Engineer: The surface in question is a patch of helices and adjoining loops, mixing aromatic, hydroxyl-bearing and charged side chains, on an OmpR/PhoB-type domain-containing protein from Cellulomonas.

The target sequence, possibly one domain of that protein, is: MTATTTDQRTLVVGDLELDEVSGEVTRAGDPIHLTPTERALLTYFMRNPRRVLSKRMILDRVWRDDRGGADGVVELYVSYLRRKIDRGRAPMLHTQRGIGYVLRPPL

The starting design, a 90-residue minibinder, is: SYSIEDIALELLQLILGGKISYSVLKEIIKILSSKDSGKEQSKKVTKLLKEKYPNDPFLKKIFAMSEEEQKEMFANLREMMIKIGLIKKQ

A model of the two together, with the target as the first chain:
Amino acid sequence: MTATTTDQRTLVVGDLELDEVSGEVTRAGDPIHLTPTERALLTYFMRNPRRVLSKRMILDRVWRDDRGGADGVVELYVSYLRRKIDRGRAPMLHTQRGIGYVLRPPL
Amino acid sequence: SYSIEDIALELLQLILGGKISYSVLKEIIKILSSKDSGKEQSKKVTKLLKEKYPNDPFLKKIFAMSEEEQKEMFANLREMMIKIGLIKKQ
């Protein structure tokens, strides 16, 4: 049996697309430049659409070896990511106060 | 392409991810918390990083920036480090 590549190269949530091979990200077809860390953060959200991710879950997944920059780090990077993907568009990255964050398709 | 803010954010990640040693981090905090001008702080941190990590591909981007761009980048880094509690407000 010849193994067929079933790896998904492009993650899609609403009009947000991320190519896992090239690292290219678009929102409604418009390119968005992300740093490597912002892309890792977005990838985690896009693999868990509509699921609230706690600050702890985000730290553990993206910053594997926490270095004392606990909740403040997540808030900082989510803020920068939100500025890039939601600016001038229907919001997709939402805060659930006291719980965490969630990525949803735009309404 | 990276903005100056993006470069600062990624340097912060190198710090938080442990690629920058703890001893170097303590020196960076000391320099950025000092009363030196932003220009002097930028020069000192750049020199420190060049000495400790001369061949890091990302840091080489910082080394190649103009002095004014480095000053702006480290000003952004300082503000980020204040926001997450690595540096005490002055």

Analyst: All structures and binding effects here are computed, not measured. The starting design has no reliable placement on the target, so its residues have no assignable contacts. Each variant is built on the current lead and compared with it.

Engineer: Does M80Q, in the binder's fifth helix, weaken or strengthen its grip?

Analyst: Weakens it, by prediction. Glutamine puts a polar amide in place of a hydrophobic side chain, but the binder still has no dependable position, so contacts can't explain the loss.

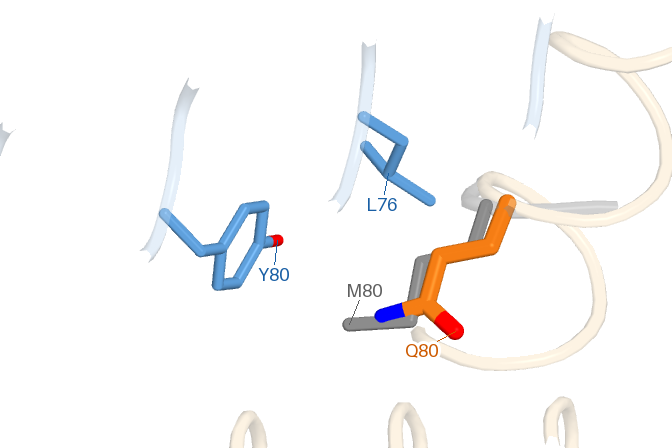
Binder replacement M80Q, with the old side chain gray, the new one orange, and target L76 and Y80 blue. These views use one predicted model apiece and draw its polar contacts as dashes; the description keeps to bonds found in a majority of the models.

Engineer: Are E5W and L9I in the binder's first helix, with I20Y in a loop, likely to harm binding?

Analyst: Yes, they are predicted to be harmful. The added aromatics and the β-branched isoleucine bring no settled interface, and their effects can't be separated.

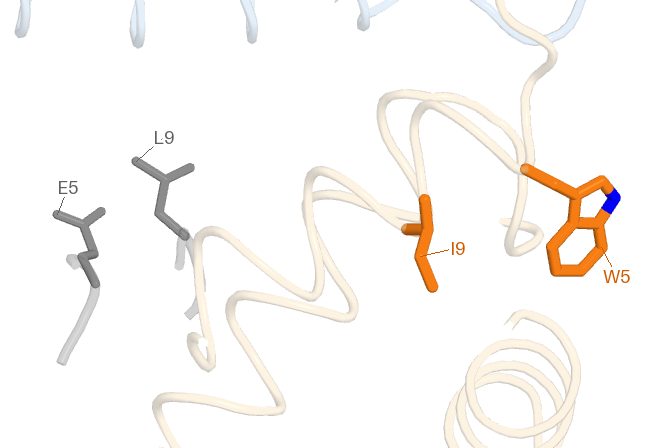
Binder replacements L9I and E5W, with the old binder laid onto the new pose.

Engineer: Quick check on E10Y, in the first helix: gain, loss, or wash?

Analyst: A predicted loss. Trading the carboxylate for a phenol ring leaves this design's docking uncertain, with no contacts to interpret.

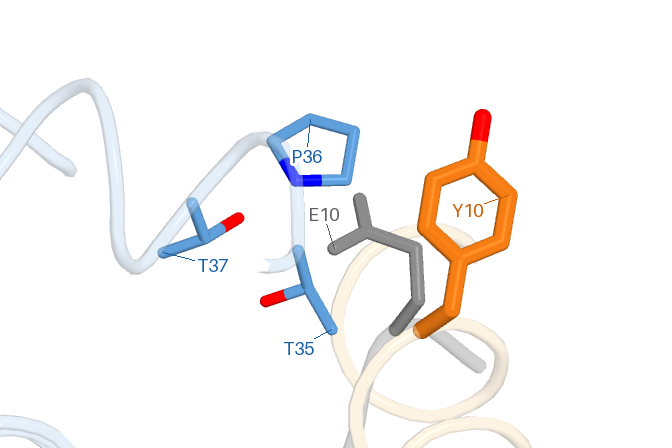
Binder replacement E10Y with target T35, P36 and T37.

Engineer: Does S1D at the binder's N-terminus, with E5K and L12K in the first helix, weaken binding?

Analyst: Yes, in the prediction it does. The set rearranges charge and removes a leucine, but the placement stays unresolved, as does the cause.

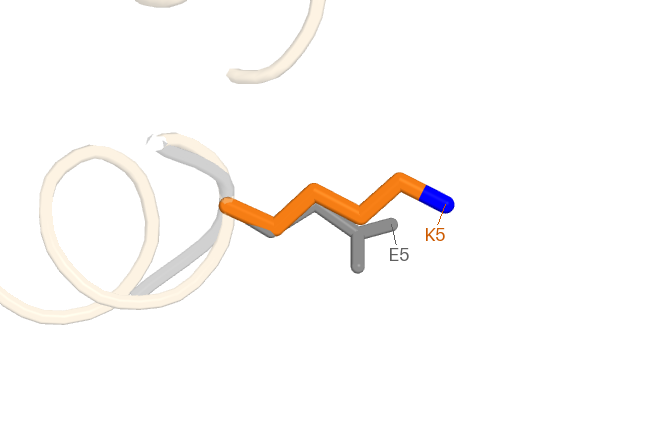
Binder replacement E5K, with the old binder laid onto the new pose.

Engineer: True or false: E10K, L25I and I84K, in the binder's first, second and fifth helices, would boost affinity.

Analyst: False; predicted affinity goes down. The binder becomes more positive without finding a clear site, and no single replacement can be blamed.

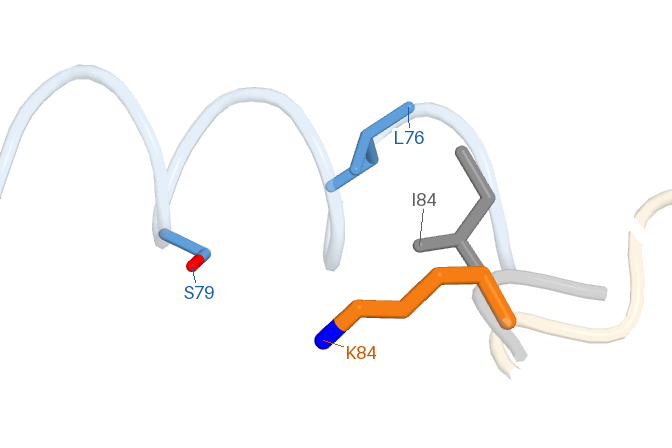
Binder replacement I84K with target L76 and S79, the old binder laid onto the new pose.

Engineer: Does G17D, in the first helix, loosen or tighten the grip?

Analyst: It is expected to loosen it. Aspartate adds bulk and charge where there was no side chain, though the pose is too uncertain to say which matters.

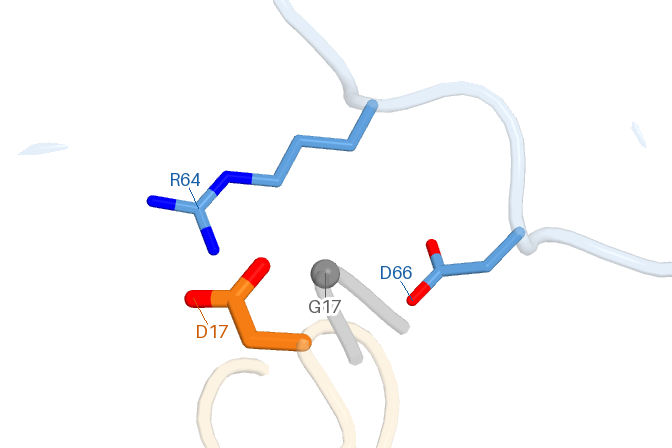
Binder replacement G17D with target R64 and D66.

Engineer: Is combining E10W and M80F in the binder's helices with G18I in a loop likely to hurt?

Analyst: Yes, predicted binding suffers. Extra hydrophobic bulk at these positions produces no trustworthy interface.

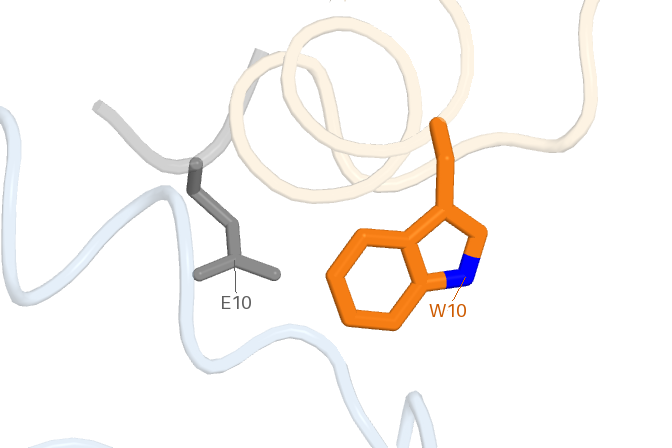
Binder replacement E10W, with the old binder laid onto the new pose.

Engineer: L16F, in the first helix: gain, loss, or wash?

Analyst: A computed loss. Phenylalanine stays hydrophobic but is larger and flatter than leucine. Without a reliable pose, a poorer fit is only a guess.

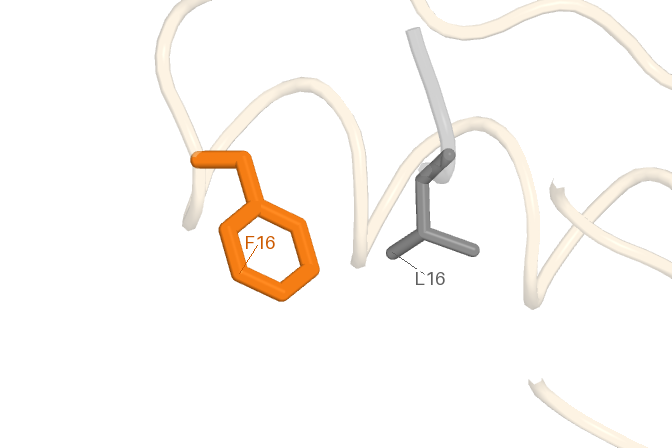
Binder replacement L16F, with the old binder laid onto the new pose.

Engineer: Do D6S and I15F in the first helix, with G18P in the following loop, weaken binding?

Analyst: Yes, modelled binding weakens. Charge, bulk and backbone freedom all change together, and there are still no firm contacts to show why.

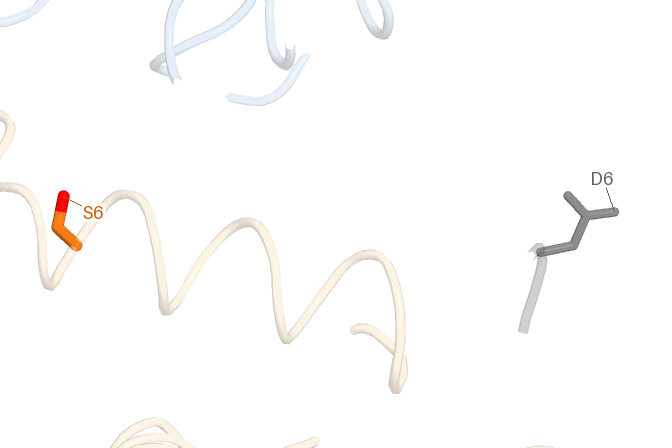
Binder replacement D6S, with the old binder laid onto the new pose.

Engineer: True or false: E5F and E10K in the first helix, plus I20V in the loop, would raise affinity.

Analyst: False; it is predicted to fall. The helix loses two acidic side chains and docking remains undefined. The starting design is still the current lead.

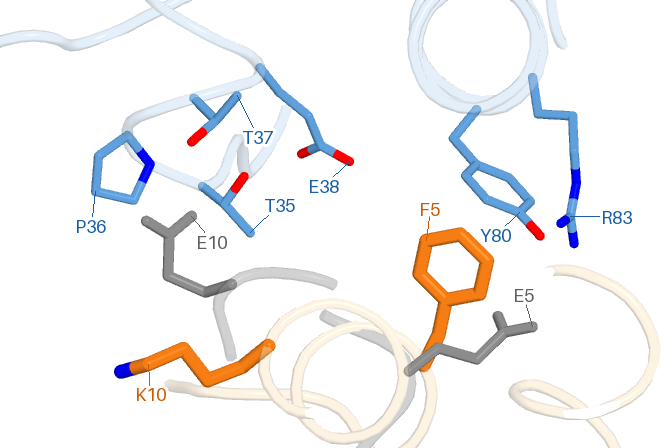
Binder replacements E5F and E10K with target T35, P36, T37, E38, Y80 and R83.

Engineer: Does Y22K, in the binder's second helix, weaken or strengthen the grip?

Analyst: Strengthens it greatly, by prediction, and this becomes the current lead. The binder now takes a definite position, with its Q13 against target T37 and W63. Yet binder K22 makes no lasting contact with the target, so its contacts don't explain the gain. Losing the tyrosine or adding positive charge may favor this arrangement indirectly.

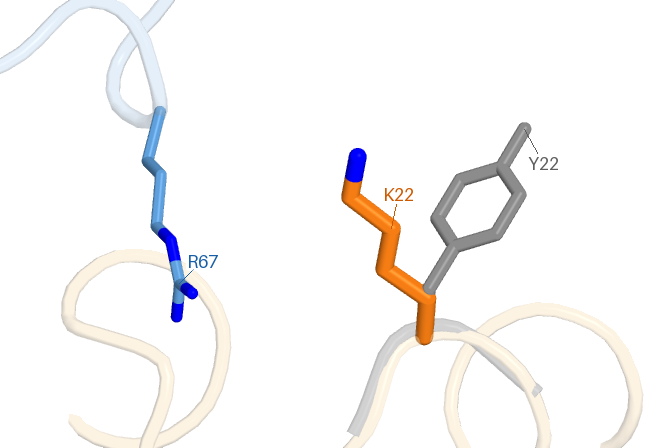
Binder replacement Y22K with target R67.

Engineer: With Y22K carried forward, binder M80 rests against target L76 and Y80. Is M80Y likely to be harmful?

Analyst: Yes, severely so in the prediction, and the defined pose is lost. Flexible methionine probably fits that hydrophobic spot in a way a rigid ring with a polar tip cannot. Methionine stays.

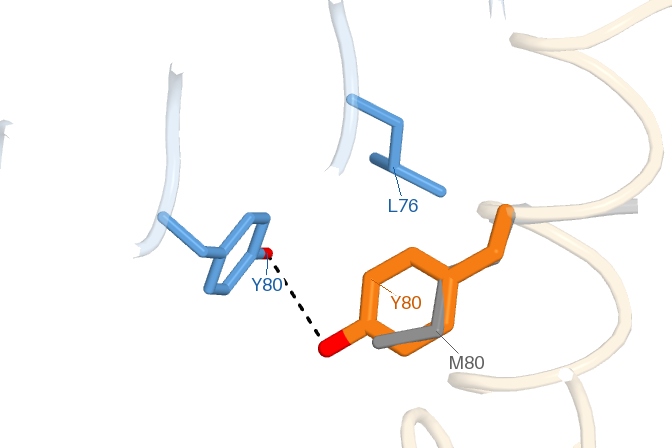
Binder replacement M80Y with target L76 and Y80.

Engineer: Binder Q13, in the first helix, lies against target T37 and W63, hydrogen-bonds to W63, and has a backbone hydrogen bond to target Y77. Binder A64 and E72, in the fourth and fifth helices, have no consistent target partners. Q13D, A64K and E72R together: gain, loss, or wash?

Analyst: A large predicted gain, and all three enter the current lead. Binder D13 hydrogen-bonds to target T35, T37 and Y77, and also to the backbone of T37, against which it sits. Nearby, binder L9 gains contact with target T35, and binder L12 with target Y77. Binder Y2 moves from target T35 and P36 to H33, while binder D6 leaves target T35.

A short carboxylate is well suited to accepting hydrogen bonds from clustered hydroxyls and a backbone amide. That makes Q13D a plausible contributor, but this variant doesn't separate it from the other two replacements.

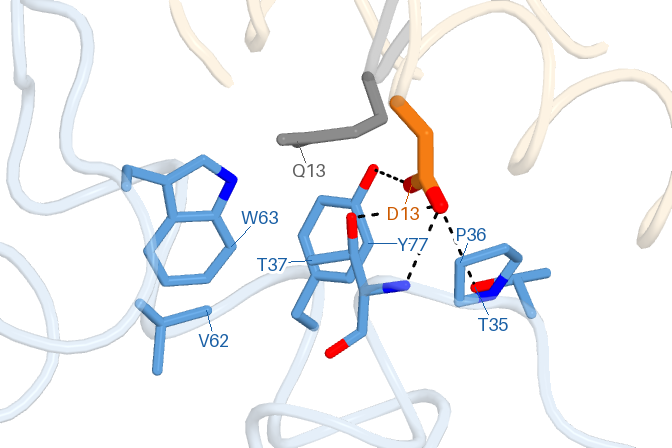
Binder replacement Q13D with target T35, P36, T37, V62, W63 and Y77.

Engineer: Binder I20 is in a loop and holds no stable contact with the target. Does I20E weaken binding?

Analyst: Yes, it is predicted to, so isoleucine stays. The glutamate finds no regular partner either, and a new contact between binder L86 and target A70 doesn't account for a loss. Perhaps the isoleucine supports the binder's own fold.

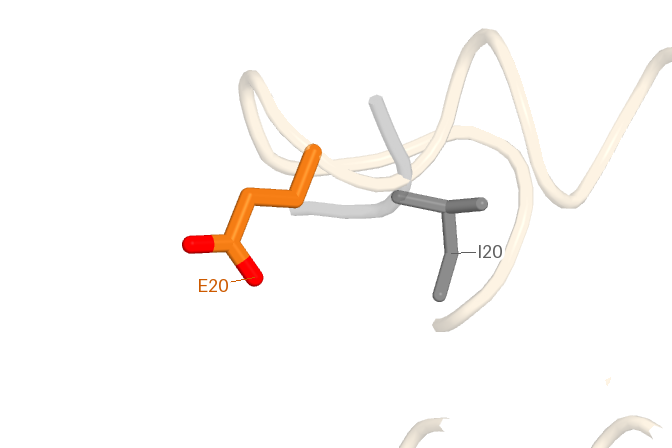
Binder replacement I20E in close-up.

Engineer: Binder D13 bonds to target T35, T37 and Y77, while binder G18 and K22 have no persistent target contacts. True or false: D13E, G18P and K22R would boost affinity.

Analyst: False; predicted affinity drops sharply, and none is kept. The binder no longer docks reliably. Glutamate's extra methylene could push the carboxylate out of register with the hydroxyls, but the proline or arginine could also be responsible.

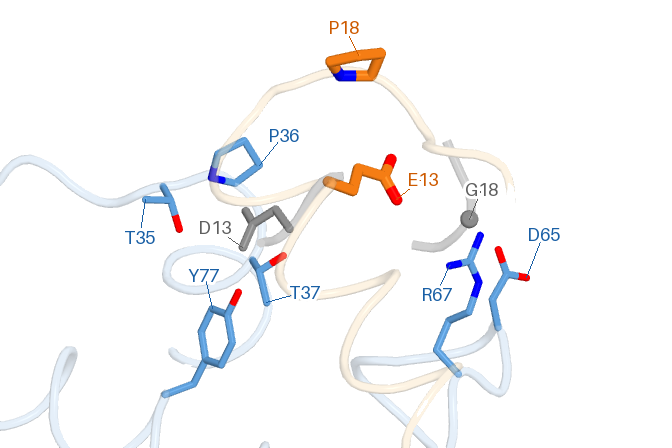
Binder replacements D13E and G18P with target T35, P36, T37, D65, R67 and Y77, the variant laid onto the earlier design's pose.

Engineer: In the current lead, binder E10 only grazes target T35. Does E10Y weaken or strengthen the grip here?

Analyst: Strengthens it, as modelled, and it joins the current lead. Binder Y10 lies against target T35 and P36 and hydrogen-bonds to the backbone of target L34. Binder I84 also picks up target A70.

The same replacement is unfavorable in the starting design. The likely difference is that the first helix is now held in place, so the ring can meet the proline and the hydroxyl can reach the backbone.

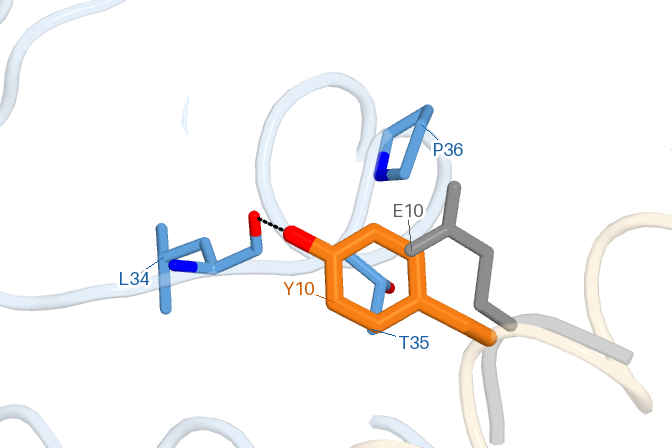
Binder replacement E10Y with target L34, T35 and P36.

Engineer: Binder D13 still hydrogen-bonds to target T35, T37 and Y77. Is D13Y alone likely to be harmful?

Analyst: Yes, the predicted harm is large, and aspartate stays. No credible pose remains. Tyrosine is probably too big for that polar site, and its neutral hydroxyl is unlikely to reproduce the carboxylate's network.

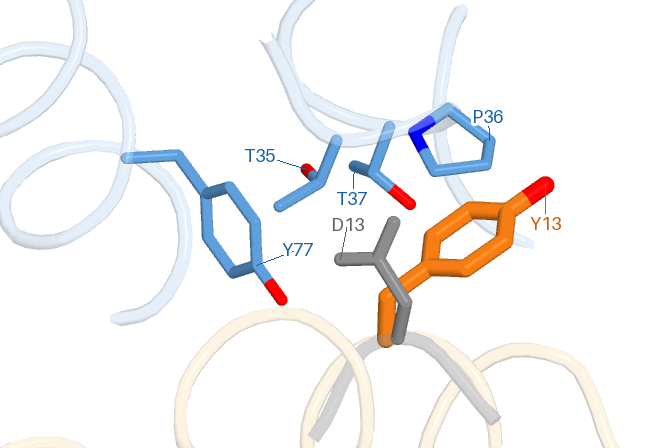
Binder replacement D13Y with target T35, P36, T37 and Y77, the variant laid onto the earlier design's pose.

Engineer: Binder L9, in the first helix, nestles among target T35, E38, Y77 and Y80. L9R: gain, loss, or wash?

Analyst: A heavy predicted loss. Of those partners, arginine keeps only target Y80, and it brings positive charge close to target R83. Binder E5 loses its hydrogen bond and packing with target Y80, and binder Y2 loses target H33, although binder D13 gains packing against target T35. Poorer filling of the site and charge repulsion probably both contribute, despite the acidic target E38 nearby. Leucine stays.

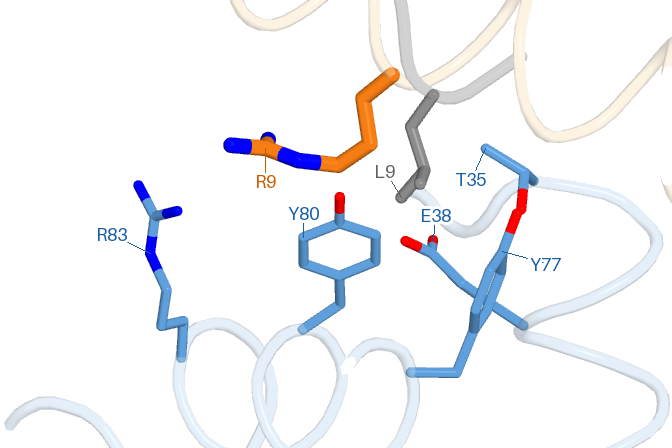
Binder replacement L9R with target T35, E38, Y77, Y80 and R83.

Engineer: Which design comes out best overall?

Analyst: The one carrying E10Y, Q13D, Y22K, A64K and E72R. It is predicted to bind far better than the start, with a confidently modelled interface.

Its sequence is: SYSIEDIALYLLDLILGGKISKSVLKEIIKILSSKDSGKEQSKKVTKLLKEKYPNDPFLKKIFKMSEEEQKRMFANLREMMIKIGLIKKQ

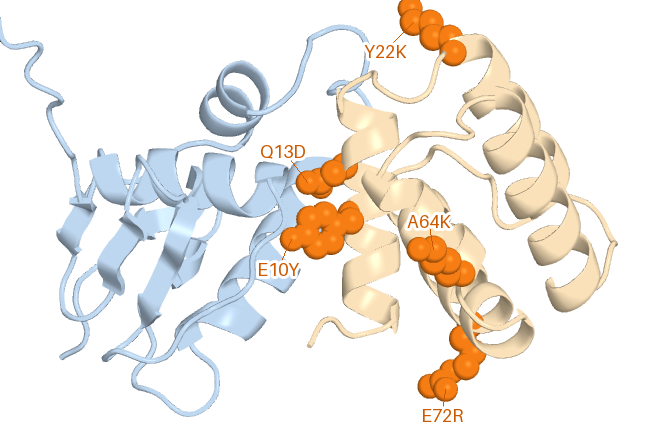
The whole final complex, with the target pale blue, the binder pale orange, and side chains that differ from the start as orange spheres.

Engineer: What does this target want from a binder?

Analyst: The predictions favor a first helix that pairs a compact polar anchor with hydrophobic packing. That means aspartate at binder position 13 for target T35, T37 and Y77, and leucine at position 9 against target Y77 and Y80. Once the helix is seated, they favor tyrosine at position 10 for target L34, T35 and P36. Binder L12 and L16 also cover target Y77, with L16 reaching target W63.

The fifth helix supplies further hydrophobic contact, with flexible binder M80 on target L76 and Y80. Binder I84 lies on target A70, G72, V73 and L76, and its backbone bonds to that of target D71.

Around this core, the final model pairs binder E5 with target R83, binder D6 with target K84, and binder K22 with target D66, although that last salt bridge isn't steady when the lysine first appears. Binder Y2 meets target H33, and the backbone of binder G17 bonds to target R64. Many of these supporting contacts are never tested individually in a docked design.

The predictions argue against tyrosine at binder position 13 or 80, arginine at 9, and glutamate at 20. They also favor revisiting a rejected replacement once the binder has a defined pose, since a side chain's value can depend on where the rest of the design holds it.